The target is a protein from an unclassified Paenibacillus that belongs to the HIT (histidine triad) family. The sequence used may be just one domain of it, and the binder is a nanobody of 126 residues.

Target sequence: MKSIYNLINLKEIEMENCEYCNIILEHQKVLIENDHCKYLQLLKPEIEGSGIIIPKEHRETVFDLSEEEWNSTLSLLKEIKVILDRDIKPDGYNVGWNCGSVGGQHVFHAHMHVIPRF

Starting nanobody: EVQLVESGGGLVQAGDSLRLSCTASGRISSSAPIAWFRQAPGKEREFVSVIFLGDGYTDYADSVRGRFSISADSAKNTVYLQMNSLKPEDTAVYYCAVVGPFGFGLPDEEGYYGHWGQGTQVTVSS

Backbone model:
Amino acid sequence: MKSIYNLINLKEIEMENCEYCNIILEHQKVLIENDHCKYLQLLKPEIEGSGIIIPKEHRETVFDLSEEEWNSTLSLLKEIKVILDRDIKPDGYNVGWNCGSVGGQHVFHAHMHVIPRF
Amino acid sequence: EVQLVESGGGLVQAGDSLRLSCTASGRISSSAPIAWFRQAPGKEREFVSVIFLGDGYTDYADSVRGRFSISADSAKNTVYLQMNSLKPEDTAVYYCAVVGPFGFGLPDEEGYYGHWGQGTQVTVSS
């Protein structure tokens, strides 16, 4: 009979240590969510209004999203743009994904950056 | 608050080696990219090297590739830059930087990084 440690697989350990699976409310806030995604901002942002859209399930990159998760991402992005246009009135946005370390990804839970520009 | 402290700079001769250290304190992701940049007098700050703590990926500016080596000691929250075969054109203030929580862009760009150290001077005489 295996010990309780032997029953924990490596994927469960990665999810337990994932910042976006285990959101720390002292540093981050969830502003909006829908069926499959959450929108997060830092409590002390480096860029006013910047945040990320993440799937609720642990997916590594945008390439691992289901169609439902992708559609939920788009829906949330549209809602977020309405809110940010109203509240801080940016002149434009950077929207995108870092995928893999060479592409700048450093948290391996898929996240779309939404960065207002002035 | 994240703080970065560089050390190990100094005055050396061309061909010598130096090892810089960057020690981080505060809340830093265990997978955070940490980079070295440098700024020579009268020039813009330029990328030197990066290490991704999560998967060990490293990259280097072409001007230092093969001479400089970046490494990390996660137990000490410290990143090292081993600089071999130093040249007078390596003279600069060397800064370490770490990505902020929502860093976006390319790892060889200043804008990718959210927290910067104060720098350590490296001077290479001929």

The site examined here takes in the target's loops around Glu26, Leu43 to Ile47 and Gly104 to Phe108, a short helix from Ser101 to Gly103, and strand residues including Leu42, His113 and Ile115. Numbering runs sequentially along each chain and follows no antibody scheme.

Every structure and every gain, loss or neutral effect below is a computational estimate, and none was measured. Each candidate was made from the best design so far, the incumbent, and compared with it.

## Candidate 1: Pro101Glu

The first mutation changed the binder's Pro101, in CDR3. The starting design could not be placed reliably on the target, so this proline had no assignable contacts. Under Pro101Glu, the interface was predicted to become stronger, and the candidate became the incumbent. Glu101 lay against target Leu42 and hydrogen-bonded through its backbone to target Tyr20. Replacing proline frees a backbone NH and relaxes the chain, which may have mattered more than the added charge.

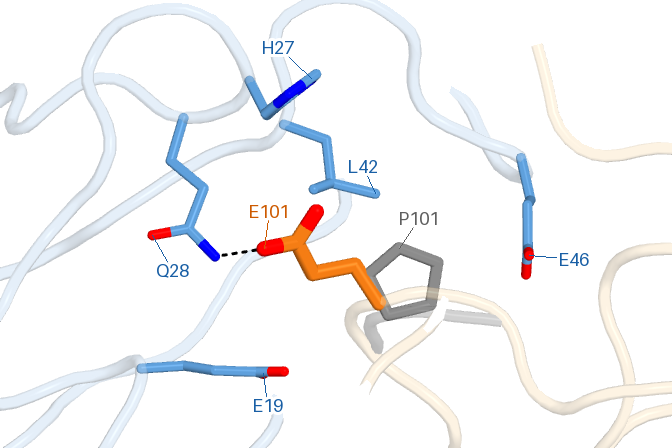
Pro101Glu near target Leu42 and Glu46, with the old side chain in gray, the new one in orange and target residues in blue. Only one of the repeated predictions is pictured each time, with dashes for its possible hydrogen bonds; the text goes by what most predictions agree on, which may be fewer bonds.

## Candidate 2: Phe102Tyr and Gly105Arg

In the binder's CDR3, Phe102 rested on target Leu40, Gln41, Leu42, Gly51 and Ile52, while the backbone of Gly105 bonded to target Asn98. For binding, changing them to tyrosine and arginine was predicted to be detrimental, and the incumbent stayed. No dependable pose remained. A hydroxyl in a largely nonpolar patch or a long side chain replacing glycine could each have been responsible.

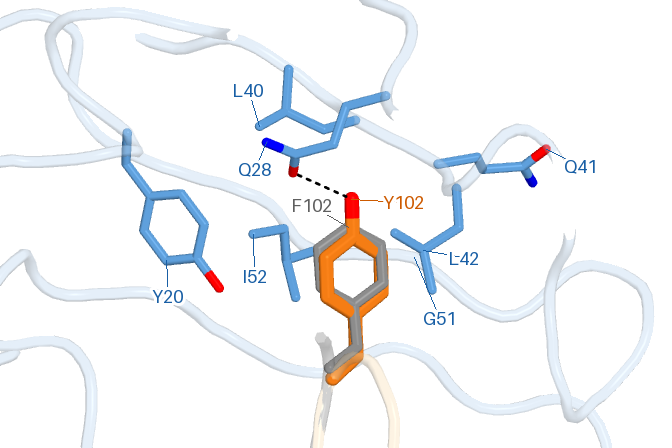
Phe102Tyr with target Leu40, Gln41, Leu42, Gly51 and Ile52.

## Candidate 3: Leu106Pro

The binder's Leu106, also in CDR3, only grazed target Val102. The Leu106Pro change seemed to help predicted binding and was carried forward. Pro106 made no lasting contact with the target, so the benefit was probably indirect, perhaps from stiffening the loop in a useful shape.

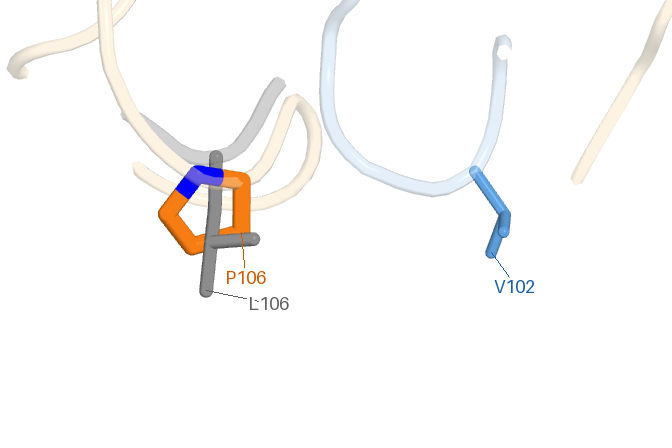
Leu106Pro beside target Val102.

## Candidate 4: Gly103Arg

The binder's Gly103 used its backbone to hydrogen-bond to target Asn98 and His113. Following Gly103Arg, the complex was computed to be much less stable, and the mutation was dropped. The nanobody could no longer be positioned with confidence. A backbone lying this close to the target probably left little room for arginine.

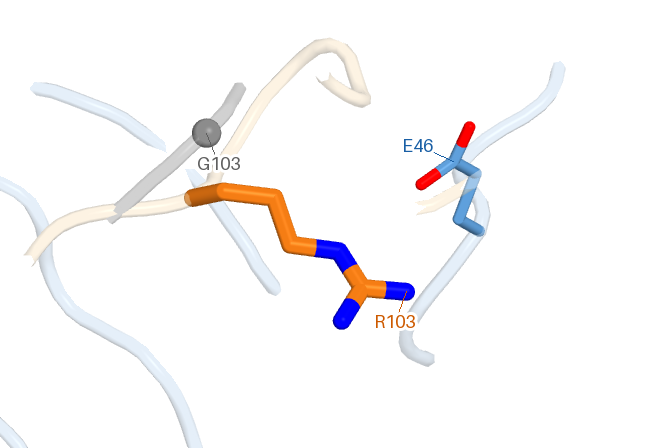
Gly103Arg with target Glu46.

## Candidate 5: Pro33Leu

The binder's Pro33, in CDR1, sat against target His106. Once Pro33Leu was introduced, the modelled interaction weakened, so proline was retained. Leucine still touched His106, and binder His115 even gained a hydrogen bond to target Glu46. These contacts do not explain the loss, though proline may have helped to shape CDR1.

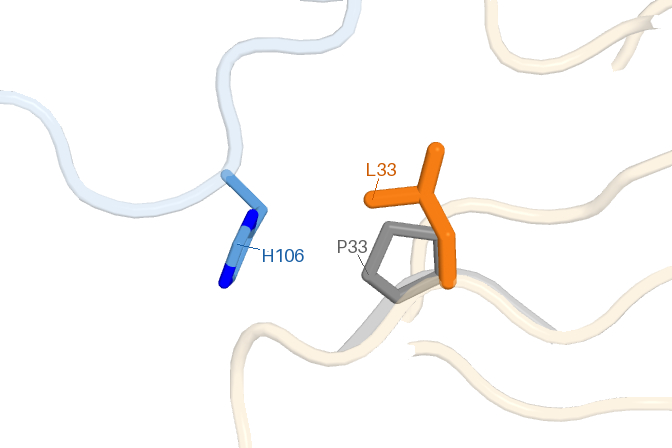
Pro33Leu against target His106.

## Candidate 6: Arg27Asn

The binder's Arg27, in CDR1, formed a salt bridge with target Glu26 and both hydrogen-bonded to and lay against target His27. Arg27Asn was predicted to roughly preserve affinity, and the incumbent stood. Asn27 had no persistent target contact, which suggests that the arginine's interactions had added little. Salt bridges open to solvent often barely repay the cost of displacing water.

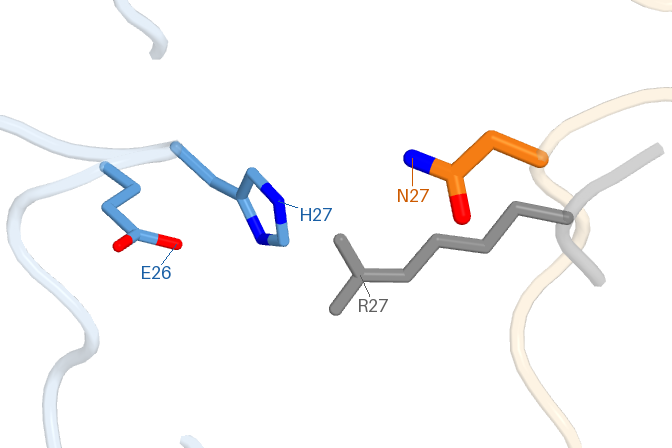
Arg27Asn near target Glu26 and His27.

## Candidate 7: Phe102Pro

In the incumbent, the binder's Phe102 leaned on target Leu42, Gly51 and Ile52. Under Phe102Pro, the computed interface became stronger, making this the new incumbent. Proline settled against target Ile47, Ser50 and Ile115 instead. The backbone of binder Glu101 now bonded to the backbone and side chain of target Glu46, which binder His115 also reached, while binder Gly103 lost its bond to target His113. The compact, rigid ring appears to have reseated the loop along Glu46.

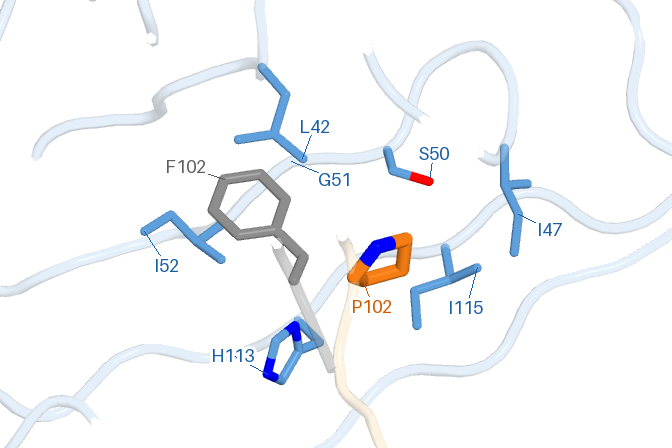
Phe102Pro among target Leu42, Ile47, Ser50, Gly51, Ile52 and Ile115.

## Candidate 8: Thr58Ile

The binder's Thr58, in CDR2, had no regular contact with the target. For predicted binding, Thr58Ile was about neutral, and it was not adopted. Isoleucine also stayed clear of the target, so its extra nonpolar surface presumably had nothing to engage.

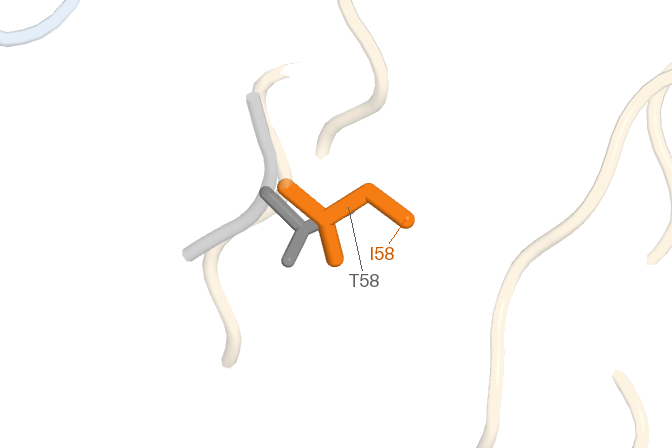
Thr58Ile, with no target residue close enough to be drawn.

## Candidate 9: Phe52Glu

The binder's Phe52, in CDR2, covered target Ser101, Gly104 and His106. The Phe52Glu change seemed to hurt predicted binding severely and was discarded. The variant had no reliable placement. Glutamate probably failed twice over, removing a broad ring from this surface and putting a charge where it would be costly to bury.

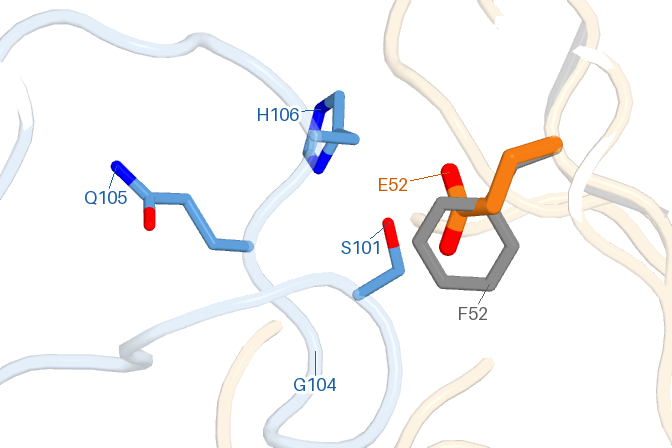
Phe52Glu laid onto the earlier design's pose, with target Ser101, Gly104, Gln105 and His106.

## Candidate 10: Gly103His

By now the backbone of binder Gly103 bonded only to target Asn98. Following Gly103His, the modelled complex was less stable, and glycine stayed. Histidine kept that bond, added bonds to target His106 and His113, and rested against those histidines. Binder Ser31 also gained a bond to His106. However, binder Phe104 left target His113 and Ile115 for Trp97, and binder Phe52 lost touch with target Gly104. As with arginine, bulk here seems to have disturbed the fit, costing more than the new contacts returned.

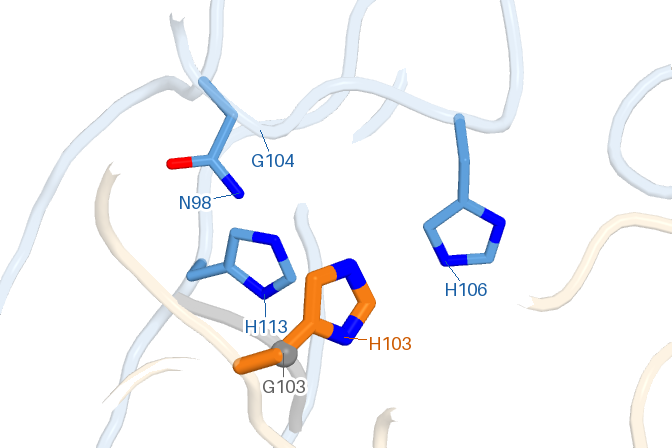
Gly103His with target Asn98, Gly104, His106 and His113.

## Candidate 11: Glu101Phe

The backbone of binder Glu101 was hydrogen-bonded to the backbone and side chain of target Glu46. Once Glu101Phe was introduced, the predicted interaction weakened sharply, and the incumbent held. Phe101 kept the bond to the side chain but lost the backbone pairing, and binder Arg27 lost its bond to target His27. The ring gained no steady packing and may have pulled the loop out of register, although the contacts hardly account for so large a drop.

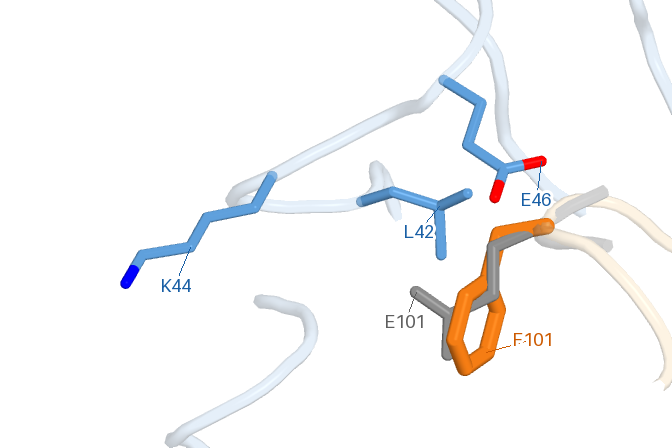
Glu101Phe near target Leu42, Lys44 and Glu46.

## Candidate 12: Asp55Leu

The binder's Asp55, in CDR2, hydrogen-bonded to target Ser101. Asp55Leu was predicted to enhance affinity and became the incumbent. Leucine lay against target Phe108, and binder His115 came to rest on target Glu46. Meanwhile binder Phe52 lost contact with target Gly104, and binder Tyr112 lost a bond to target His106. An uncharged side chain covering an aromatic ring was probably worth more than the aspartate's hydrogen bond.

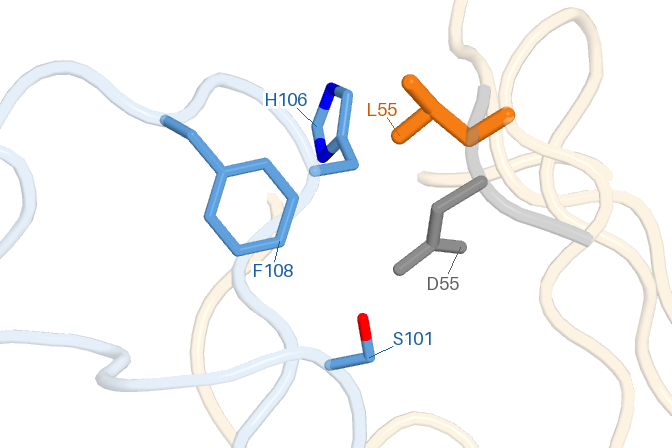
Asp55Leu with target Ser101, His106 and Phe108.

## Candidate 13: Gly105Asp

The binder's Gly105 still bonded through its backbone to target Asn98. Under Gly105Asp, the interface was predicted to become far weaker, and the candidate was set aside. No trustworthy pose was found, just as when arginine occupied this position alongside Phe102Tyr. With opposite charges both faring poorly, the likelier need was glycine's small size or backbone freedom, though only aspartate was tested alone.

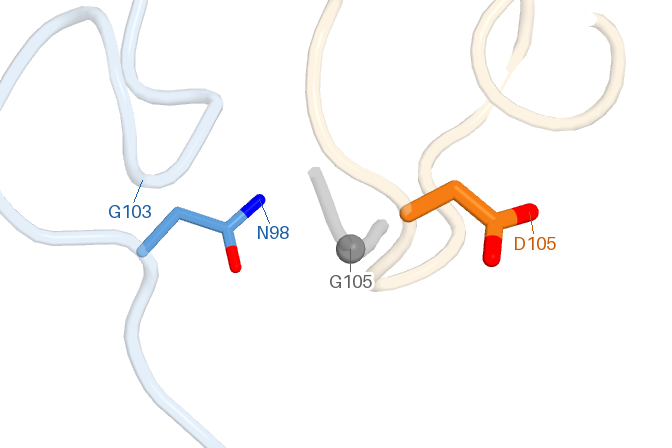
Gly105Asp beside target Asn98 and Gly103.

## Candidate 14: Tyr112Lys

The binder's Tyr112, in CDR3, lay over target Gly104 and hydrogen-bonded to its backbone. For binding, Tyr112Lys was computed to be highly detrimental, so tyrosine remained. The variant lacked a well-defined pose. A glycine leaves the target's backbone exposed to a flat ring and its hydroxyl, an arrangement that flexible, charged lysine probably could not reproduce.

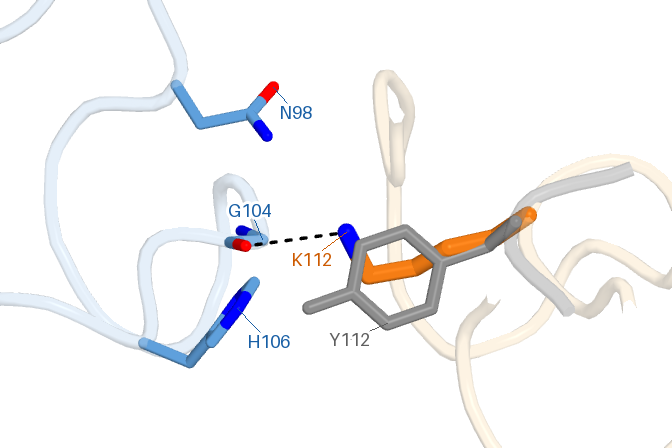
Tyr112Lys near target Asn98, Gly104 and His106.

## Candidate 15: Tyr57Leu and Glu101Asp

The binder's Tyr57, in CDR2, rested on target Ser101, and its Glu101 made the backbone bonds to target Glu46. The change to Leu57 and Asp101 seemed to hurt predicted binding, and neither was kept. Leucine only brushed Ser101. Aspartate preserved the Glu46 bonds and touched target Leu42 and Glu46, while binder Tyr112 regained its bond to target His106. Poorer coverage of Ser101 is one plausible cause and an acid pressed against Glu46 another, but the pair cannot be separated.

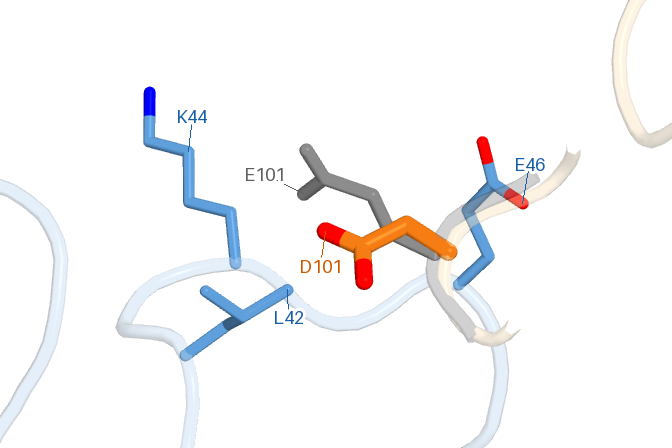
Glu101Asp with target Leu42, Lys44 and Glu46.

## Candidate 16: Thr58Ile

The binder's Thr58, still without steady target contact, was changed again, now in the design carrying Leu55. Following Thr58Ile, the predicted complex was about equally stable, and the incumbent was unchanged. Isoleucine again found no partner, consistent with a position outside the interface.

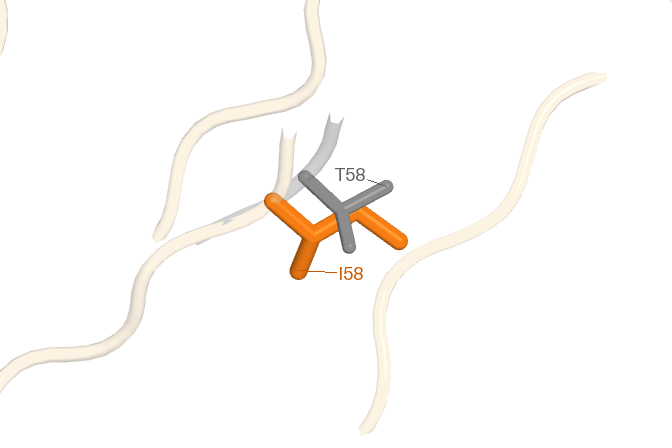
Thr58Ile, with no target residue near enough to show.

## Candidate 17: Leu55Gln and Glu101Tyr

The binder's Leu55 lay on target Phe108, and its Glu101 remained bonded to target Glu46. Once Leu55Gln and Glu101Tyr were introduced, the computed interaction strengthened, and both were carried forward. Glutamine kept the Phe108 contact. Tyrosine preserved the Glu46 bonds, spread over target Leu42, Lys44 and Pro45, and hydrogen-bonded to the backbone of target His27. Binder Pro102 gained contact with Leu42, while binder Arg27 let go of His27. The hydroxyl may have anchored the ring in a way phenylalanine could not, but neither mutation can be credited alone.

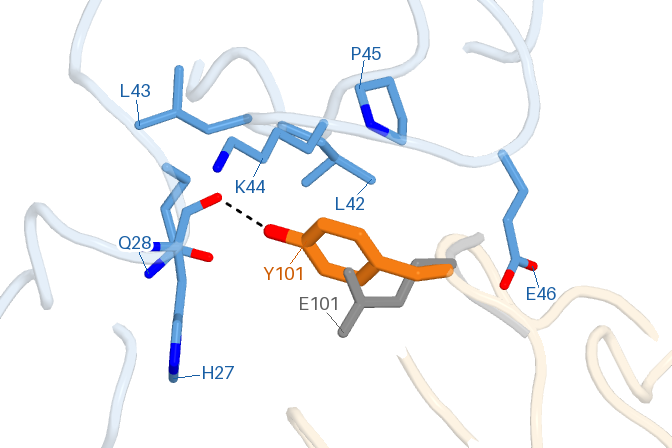
Glu101Tyr with target His27, Leu42, Lys44, Pro45 and Glu46.

## What the target wants from a binder

This last candidate was the best overall. It differed from the start by Asp55Gln, Pro101Tyr, Phe102Pro and Leu106Pro, and it had a confidently modelled interface and far better predicted binding.

Final nanobody: EVQLVESGGGLVQAGDSLRLSCTASGRISSSAPIAWFRQAPGKEREFVSVIFLGQGYTDYADSVRGRFSISADSAKNTVYLQMNSLKPEDTAVYYCAVVGYPGFGPPDEEGYYGHWGQGTQVTVSS

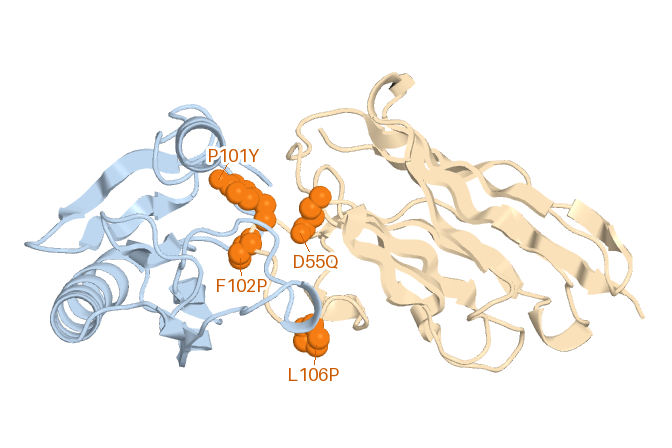
The final complex, with the target in pale blue, the binder in pale orange and side chains that differ from the start as orange spheres.

The predictions favor a close-fitting CDR3 that does much of its hydrogen bonding through its backbone. Binder position 101 should stay paired with target Glu46, and the best design had tyrosine there, together with Gln55. Proline suits binder position 102, against target Leu42, Ile47, Ser50 and Ile115, and also 106, where it probably shapes the loop. Glycines at binder positions 103 and 105 bring the backbone up to target Asn98. Between them, Phe104 covers target Asn94, Gly96, His113 and Ile115, although it was never varied.

Around the target's Ser101 to Phe108 stretch, the predictions favor rings and uncharged side chains on the binder: Pro33 and Phe52 on His106, Tyr112 on Gly104, and leucine or glutamine at 55 on Phe108. Tyr57 on Ser101 may contribute as well, whereas the swaps at binder positions 27 and 58 made little difference. The changes to avoid, on these predictions, are side chains in place of the binder's Gly103 or Gly105, charges in place of its Phe52 or Tyr112, leucine at 33 and phenylalanine at 101.